The target was a DNA-binding PadR family transcriptional regulator from Micromonosporaceae, possibly a single domain of it.

Target sequence: MSGPKLRVTPDVARLLQEFLQEPTQPRYGYDLMASTGFPSGKIYPMFAKLVAAEWLVKERENIDPAAEGRPVRHFYRINPDMIAVVRQELAALSQYIAPRPATALRPGFGHA

Starting minibinder: GIERLIAELVKRPDDDEEEAAEMLYYAAERRAARRGSSSRRTILRYYNRYKREYRRYLRAYRQ

Predicted complex (target, then binder):
């Protein structure tokens, strides 16, 4: 396994599936809160662990917040060197957890 | 809702001001969208209110 070892729980797997839908697309943390339904007190520790394991890369938006009139955003994307490892871990986990149907997501909050 | 988010933010030991502001702005965007608006003025009104509430709770929590 490339990078530091990380245990993939079902909740972490659900989060990683969001990144795998478009692995090259950066995702804002609050958009992921909406699409997963996870509260900030749960999802942000997951982000931190995944970044520390080098499965995700955290990037800071390059703007001047005073000029833009809004705060800087932070976004995450899957580390491209880890995509195969992540897919393999999710495939292994799916043998023990029934796949969730698409209707289990909240459609009004899962798009952007 | 916003009260739960603020309560979670004030408990964070590192108190990353940039990330807290980011999450409050996101909540303001979502609030405005639920009321049928994407206008920056409406978003900023919610955001400024949420920032004030957050700072008040943060001071109380650290007392």

All structures and outcomes here were predicted by computer, and none was tested in the lab.

## Candidate 1: Y26H and R30Q

Both mutations lay in the binder's second helix, where Tyr26 rested against target Tyr30 and Arg30 had no lasting hold on the target. The pair was predicted to improve binding and became the current lead. His26 kept the contact with target Tyr30, while Gln30 remained unengaged. The contacts did not explain the gain, and neither mutation could be credited alone.

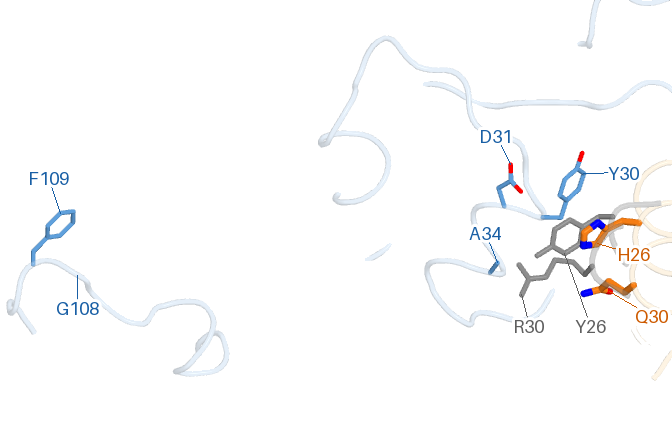
Y26H and R30Q near target Tyr30, Asp31 and Ala34, with old side chains in gray, new ones in orange and target residues in blue. Throughout, dashed lines are the polar contacts of just the one model drawn; some don't hold up in repeat predictions, and the text doesn't count them.

## Candidate 2: L5T and E22Q

Leu5, in the binder's first helix, only grazed target Ser40. Glu22, in the second, lay against target Tyr30 and Arg73 and hydrogen-bonded to the backbone and side chain of His74. Under these mutations, predicted affinity held steady, and the lead was unchanged. Thr5 made no regular contact. Gln22 kept the packing and the backbone bond, suggesting that the length of Glu22 mattered more than its charge.

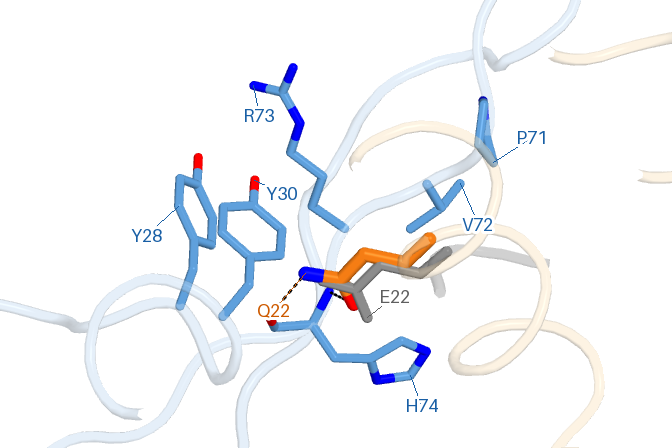
E22Q beside target Tyr30, Arg73 and His74.

## Candidate 3: L5Q and E22N

The same binder positions changed again: Leu5 at the edge of target Ser40, and Glu22 among target Tyr30, Arg73 and His74. Swapping in Gln and Asn left a far weaker predicted binder, which was dropped. It could not be placed reliably on the target. Asn is one carbon shorter than Glu or Gln and may have fallen short of the site, though L5Q could also have been responsible.

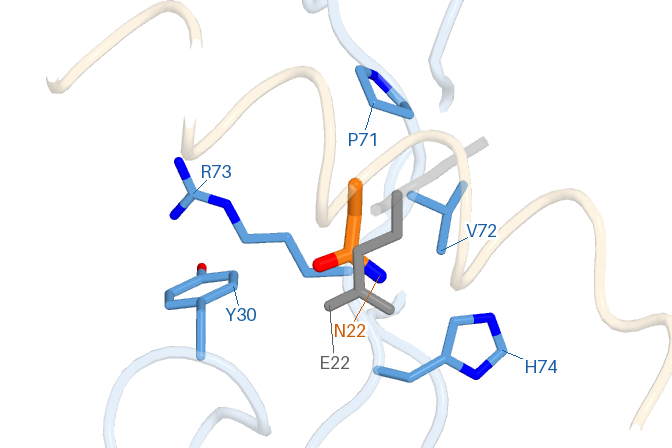
E22N with target Tyr30, Arg73 and His74.

## Candidate 4: L5V, D16G and E22Q

Alongside Leu5 and Glu22, this candidate changed Asp16, which sat in the loop between the binder's first two helices and brushed target Lys58. All told, it was predicted to bind much more weakly and was discarded. No trustworthy binding arrangement emerged. Since E22Q had been tolerated in candidate 2, suspicion fell on L5V, D16G or the combination. Valine is a poor helix former, and glycine may have loosened the loop.

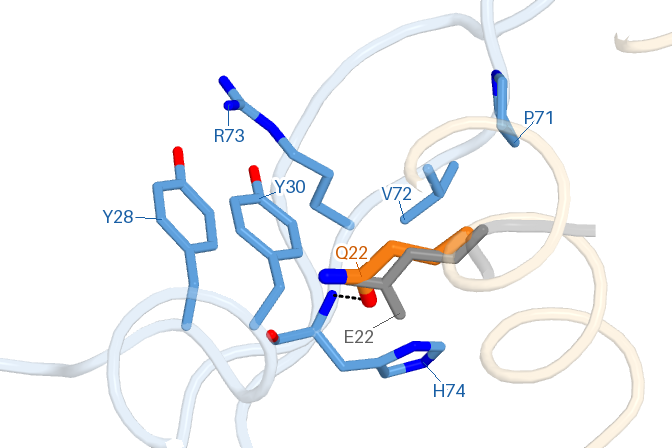
E22Q near target Tyr28, Tyr30, Arg73 and His74.

## Candidate 5: R12F

Arg12, in the same binder loop, made only glancing contact with target Tyr44. Computed against the current lead, R12F was flat for binding and was not adopted. Phe12 settled against target Ser40 and Tyr44. An aromatic ring is a natural partner for tyrosine, but this added packing was apparently not enough by itself.

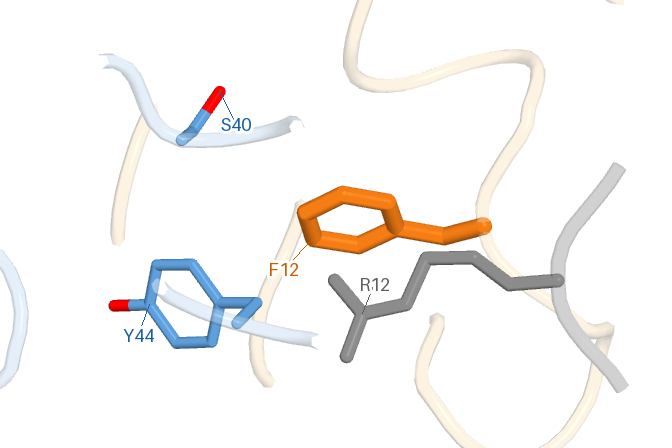
R12F beside target Ser40 and Tyr44.

## Candidate 6: E8P and R40L

Glu8, in the binder's first helix, hydrogen-bonded to target Ser40 and the backbone of Gly41. Arg40, in the third helix, bonded to the backbone of target Glu68 and Gly69. The pair was predicted to worsen binding sharply and was rejected. Its position on the target became too uncertain to read contacts from. Neither new side chain can form hydrogen bonds, and proline disrupts helices, so either mutation could have done the damage.

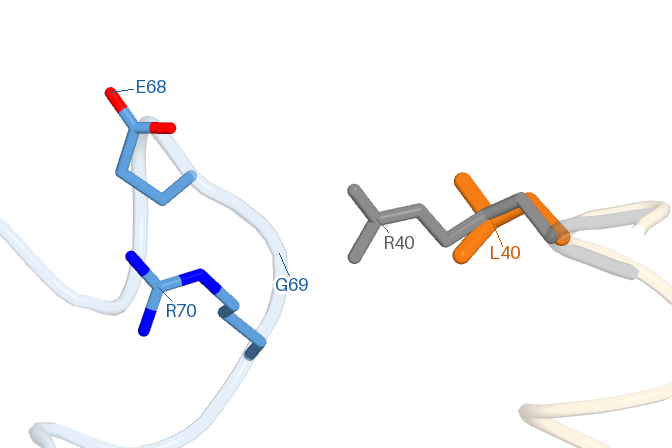
R40L near target Glu68, Gly69 and Arg70, with the variant overlaid on the earlier design's pose.

## Candidate 7: M23L

Met23, in the binder's second helix, nestled against target Met33 and Tyr44. Under M23L, predicted affinity went up, and this became the current lead. Leu23 kept target Tyr44 and traded Met33 for Tyr30. Leucine is hydrophobic like methionine but less flexible, and it probably fitted more snugly between the two rings. As a lone mutation, it could take the credit.

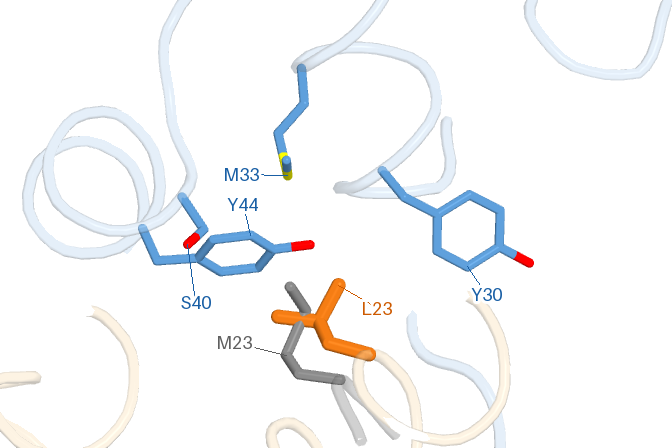
M23L among target Tyr30, Met33, Ser40 and Tyr44.

## Candidate 8: E18D and Y47I

Glu18, in the binder's second helix, formed a salt bridge with target Arg60, leaned on Val72 and His74, and hydrogen-bonded to His74. Tyr47, in the third helix, lay against target Pro71. Swapping in Asp and Ile gave a much weaker predicted binder, and the lead stood. Asp18 kept only the salt bridge, Ile47 did not hold Pro71, and binder Glu19 lost its packing against target His74. Both replacements probably lacked reach, although their separate costs were unknown.

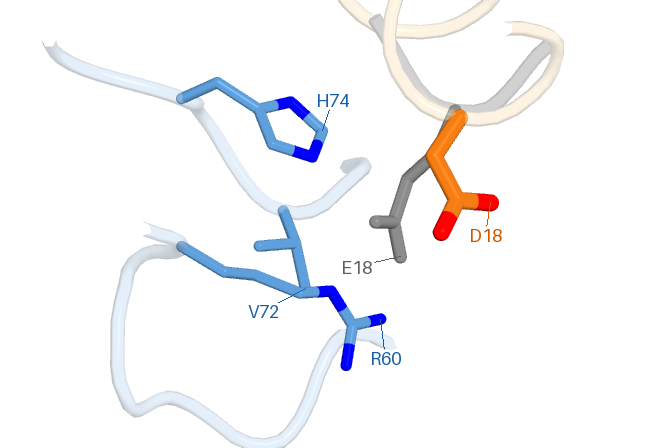
E18D with target Arg60, Val72 and His74.

## Candidate 9: R12F and D15M

In the binder's loop, Arg12 now rested on target Tyr44, while Asp15 had no persistent partner on the target. All told, the variant was predicted to bind more strongly and became the current lead. Phe12 covered target Tyr44 and Pro45, and Met15 joined it at Tyr44, although binder Glu8 lost its bond to target Ser40. Two nonpolar side chains likely buried this patch better than two charged ones. R12F alone had been neutral on an earlier lead, which pointed to Met15 or the pairing.

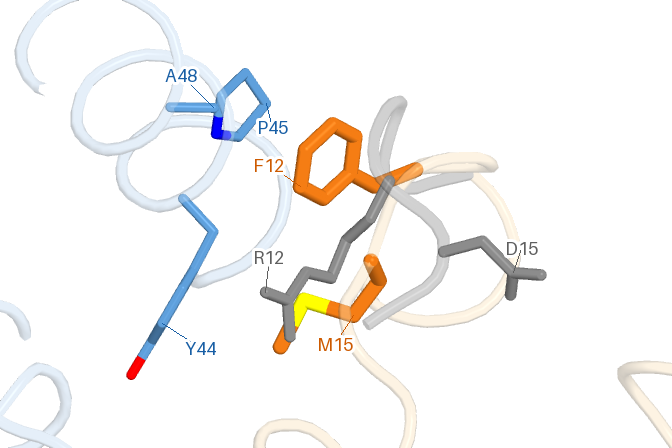
R12F and D15M near target Tyr44, Pro45 and Ala48.

## Candidate 10: Y61R

Tyr61, near the end of the binder's third helix, did not engage the target. The computed outcome of Y61R was flat for binding, so it was not kept. Arg61 was equally uninvolved, and the position was presumably too remote to matter.

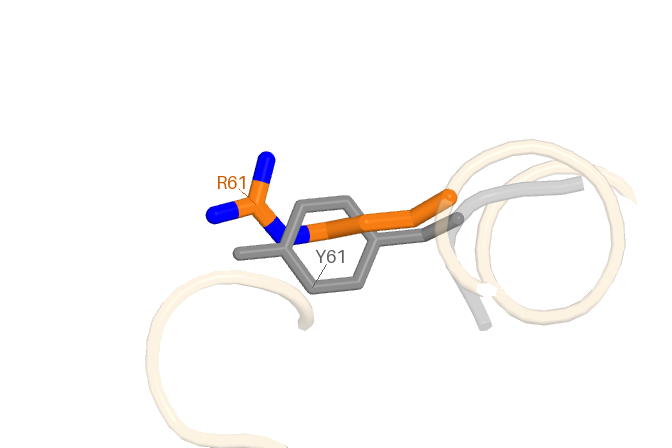
Y61R, with no target residue near enough to draw.

## Candidate 11: L9I, M15I and E22M

Leu9, in the binder's first helix, skimmed target Ser40, and Met15 lay on target Tyr44. Glu22 sat against target Tyr30, Arg73 and His74, hydrogen-bonding to the last. The trio was predicted to worsen binding and was set aside.

Ile9 lost touch with the target, Ile15 stayed on Tyr44, and Met22 gave up the His74 bonds to lie against Tyr28, Pro71 and Arg73. Binder Phe12 left target Tyr44 and gained Gly41, Asp14 reached target Ala48, and Glu8 regained its Ser40 bond but lost Pro39. The branched isoleucines may have shifted the loop, though no mutation was isolated.

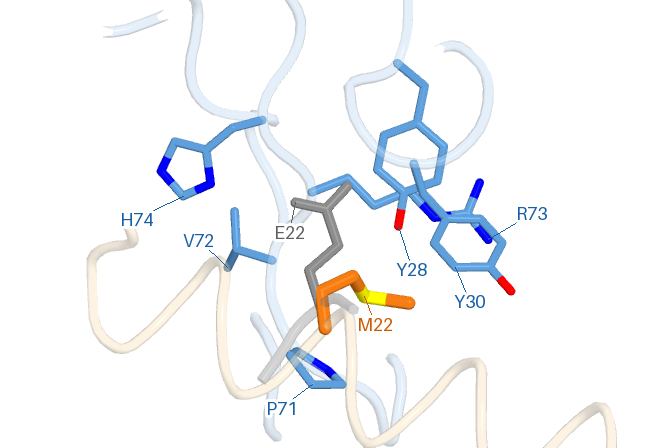
E22M among target Tyr28, Pro71, Arg73 and His74.

## Candidate 12: L44N

Leu44, in the binder's third helix, only just reached target Gly69. Under L44N, predicted affinity held steady, and the lead stayed as it was. Asn44 made the same faint contact, which was probably too marginal for polarity to count.

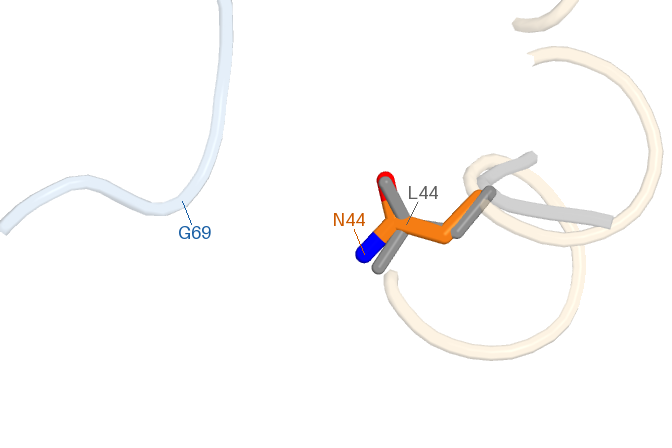
L44N beside target Gly69.

## Candidate 13: M15F and E22M

This candidate replaced binder Met15, on target Tyr44, and binder Glu22, with its hydrogen bonds to target His74. Swapping in Phe and Met left an about equally good predicted binder, which was not carried forward.

Phe15 stayed on target Tyr44, and Met22 lay against Pro71 and Arg73. Binder His26 gained packing and a hydrogen bond with target Tyr28, and Gln30 bonded to target Tyr30. Meanwhile binder Glu8 lost target Pro39, and Glu18 lost its bond to His74. Gains and losses may have cancelled, and E22M now seemed an unlikely sole cause of candidate 11's decline.

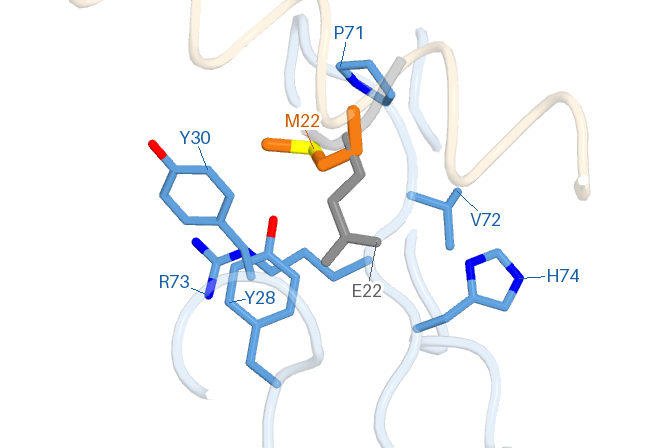
E22M near target Tyr28, Pro71 and Arg73.

## Candidate 14: L5E, E22M and Y57R

Binder Leu5 was still at the fringe of target Ser40, and Glu22 was still bonded to target His74. Tyr57, in the third helix, had no regular target contact. All told, the variant was predicted to bind more strongly and became the current lead.

Glu5 hydrogen-bonded to target Ser40, Met22 lay against Pro71 and Arg73, and Arg57 stayed clear. Binder Phe12 added target Ala48, Leu23 added Met33 and His26 bonded to Tyr28, while Glu18 lost its His74 bond. A carboxylate suits a serine hydroxyl, making Glu5 a plausible contributor, but the three mutations were not separated.

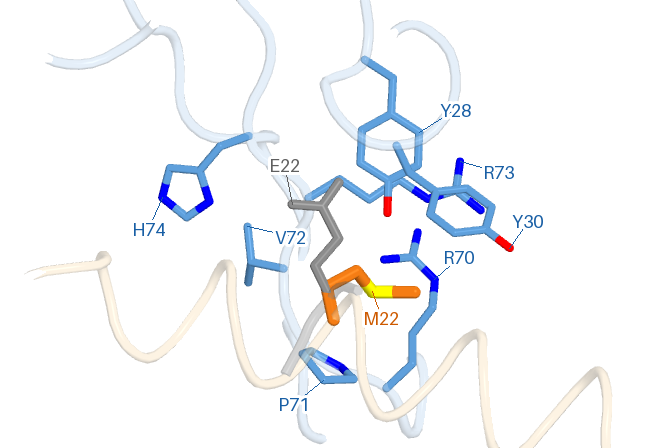
E22M beside target Tyr28, Arg70, Pro71 and Arg73.

## Candidate 15: E8R and R40K

Binder Glu8 rested on target Pro39 and hydrogen-bonded to the backbone of Gly41, while binder Arg40 now only brushed target Glu68 and Gly69. Computed against the current lead, the pair was negative for binding and was dropped.

Lys40 bonded to the backbone of target Glu68 and Gly69, but Arg8 merely lay against Gly41. Binder Phe12 also lost target Ala48, and Leu23 lost Met33. Arginine cannot accept a hydrogen bond as glutamate does, and nearby target Lys42 may have repelled it, though R40K could not be cleared.

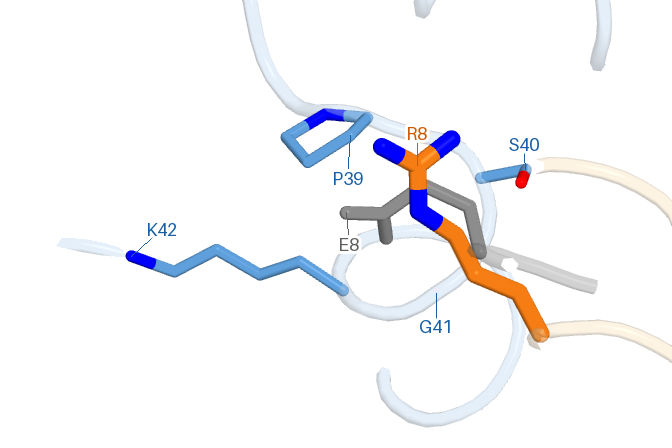
E8R near target Pro39, Ser40, Gly41 and Lys42.

## Candidate 16: E8K and L23F

Binder Glu8, at target Pro39 and Gly41, was changed together with Leu23, which sat among target Tyr30, Met33 and Tyr44. These mutations were predicted to worsen binding, and the lead was retained.

Lys8 kept target Pro39 but not the Gly41 bond. Phe23 held the same partners and added target Ser40, where binder Glu5 and Leu9 also gained contacts. However, binder Asp16 lost its salt bridge to target Lys58, Glu18 came off His74, and His26 lost its bond to Tyr28. The larger ring may have displaced the helix, or the charge reversal at position 8 may have been costly again.

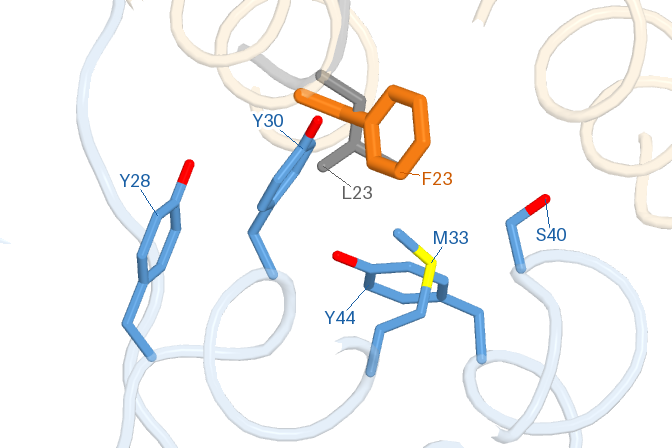
L23F among target Tyr30, Met33, Ser40 and Tyr44.

## Final design and what the predictions favored

Candidate 14 was the best overall, carrying L5E, R12F, D15M, E22M, M23L, Y26H, R30Q and Y57R. Its interface was modelled with confidence, and its predicted binding was far better than that of the starting design.

Final sequence: GIEREIAELVKFPDMDEEEAAMLLYHAAEQRAARRGSSSRRTILRYYNRYKREYRRRLRAYRQ

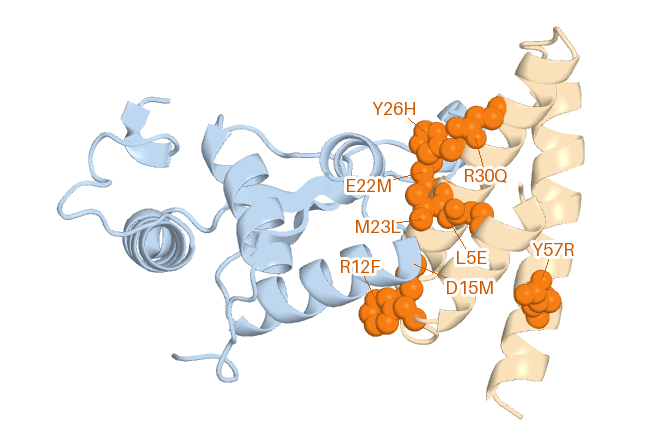
The final complex, with the target in pale blue, the binder in pale orange and the mutated side chains as orange spheres.

The predictions favored nonpolar cover around target Tyr44, supplied by binder Phe12, Met15 and Leu23, with Leu23 the one improvement shown in isolation. Target Pro71 was covered by binder Ala21, Met22, Tyr25 and Tyr47. Position 22 accepted the long side chains of Glu, Gln and Met.

Polar contacts surrounded these patches. Binder Glu5 and Glu8 bonded to target Ser40 and Gly41, Asp16 and Glu19 paired with target Lys58, and Glu18 paired with Arg60. Binder His26 and Gln30 bonded to target Tyr28 and Tyr30. Binder positions 44 and 61 were indifferent to the mutations tried.

The predictions disfavored candidates with proline or a positive charge at binder position 8, glycine at 16, isoleucine at 9 and 15, phenylalanine at 23, or shortened side chains at 18, 22 and 47. Each came with other mutations, so these were changes to be wary of rather than proven causes.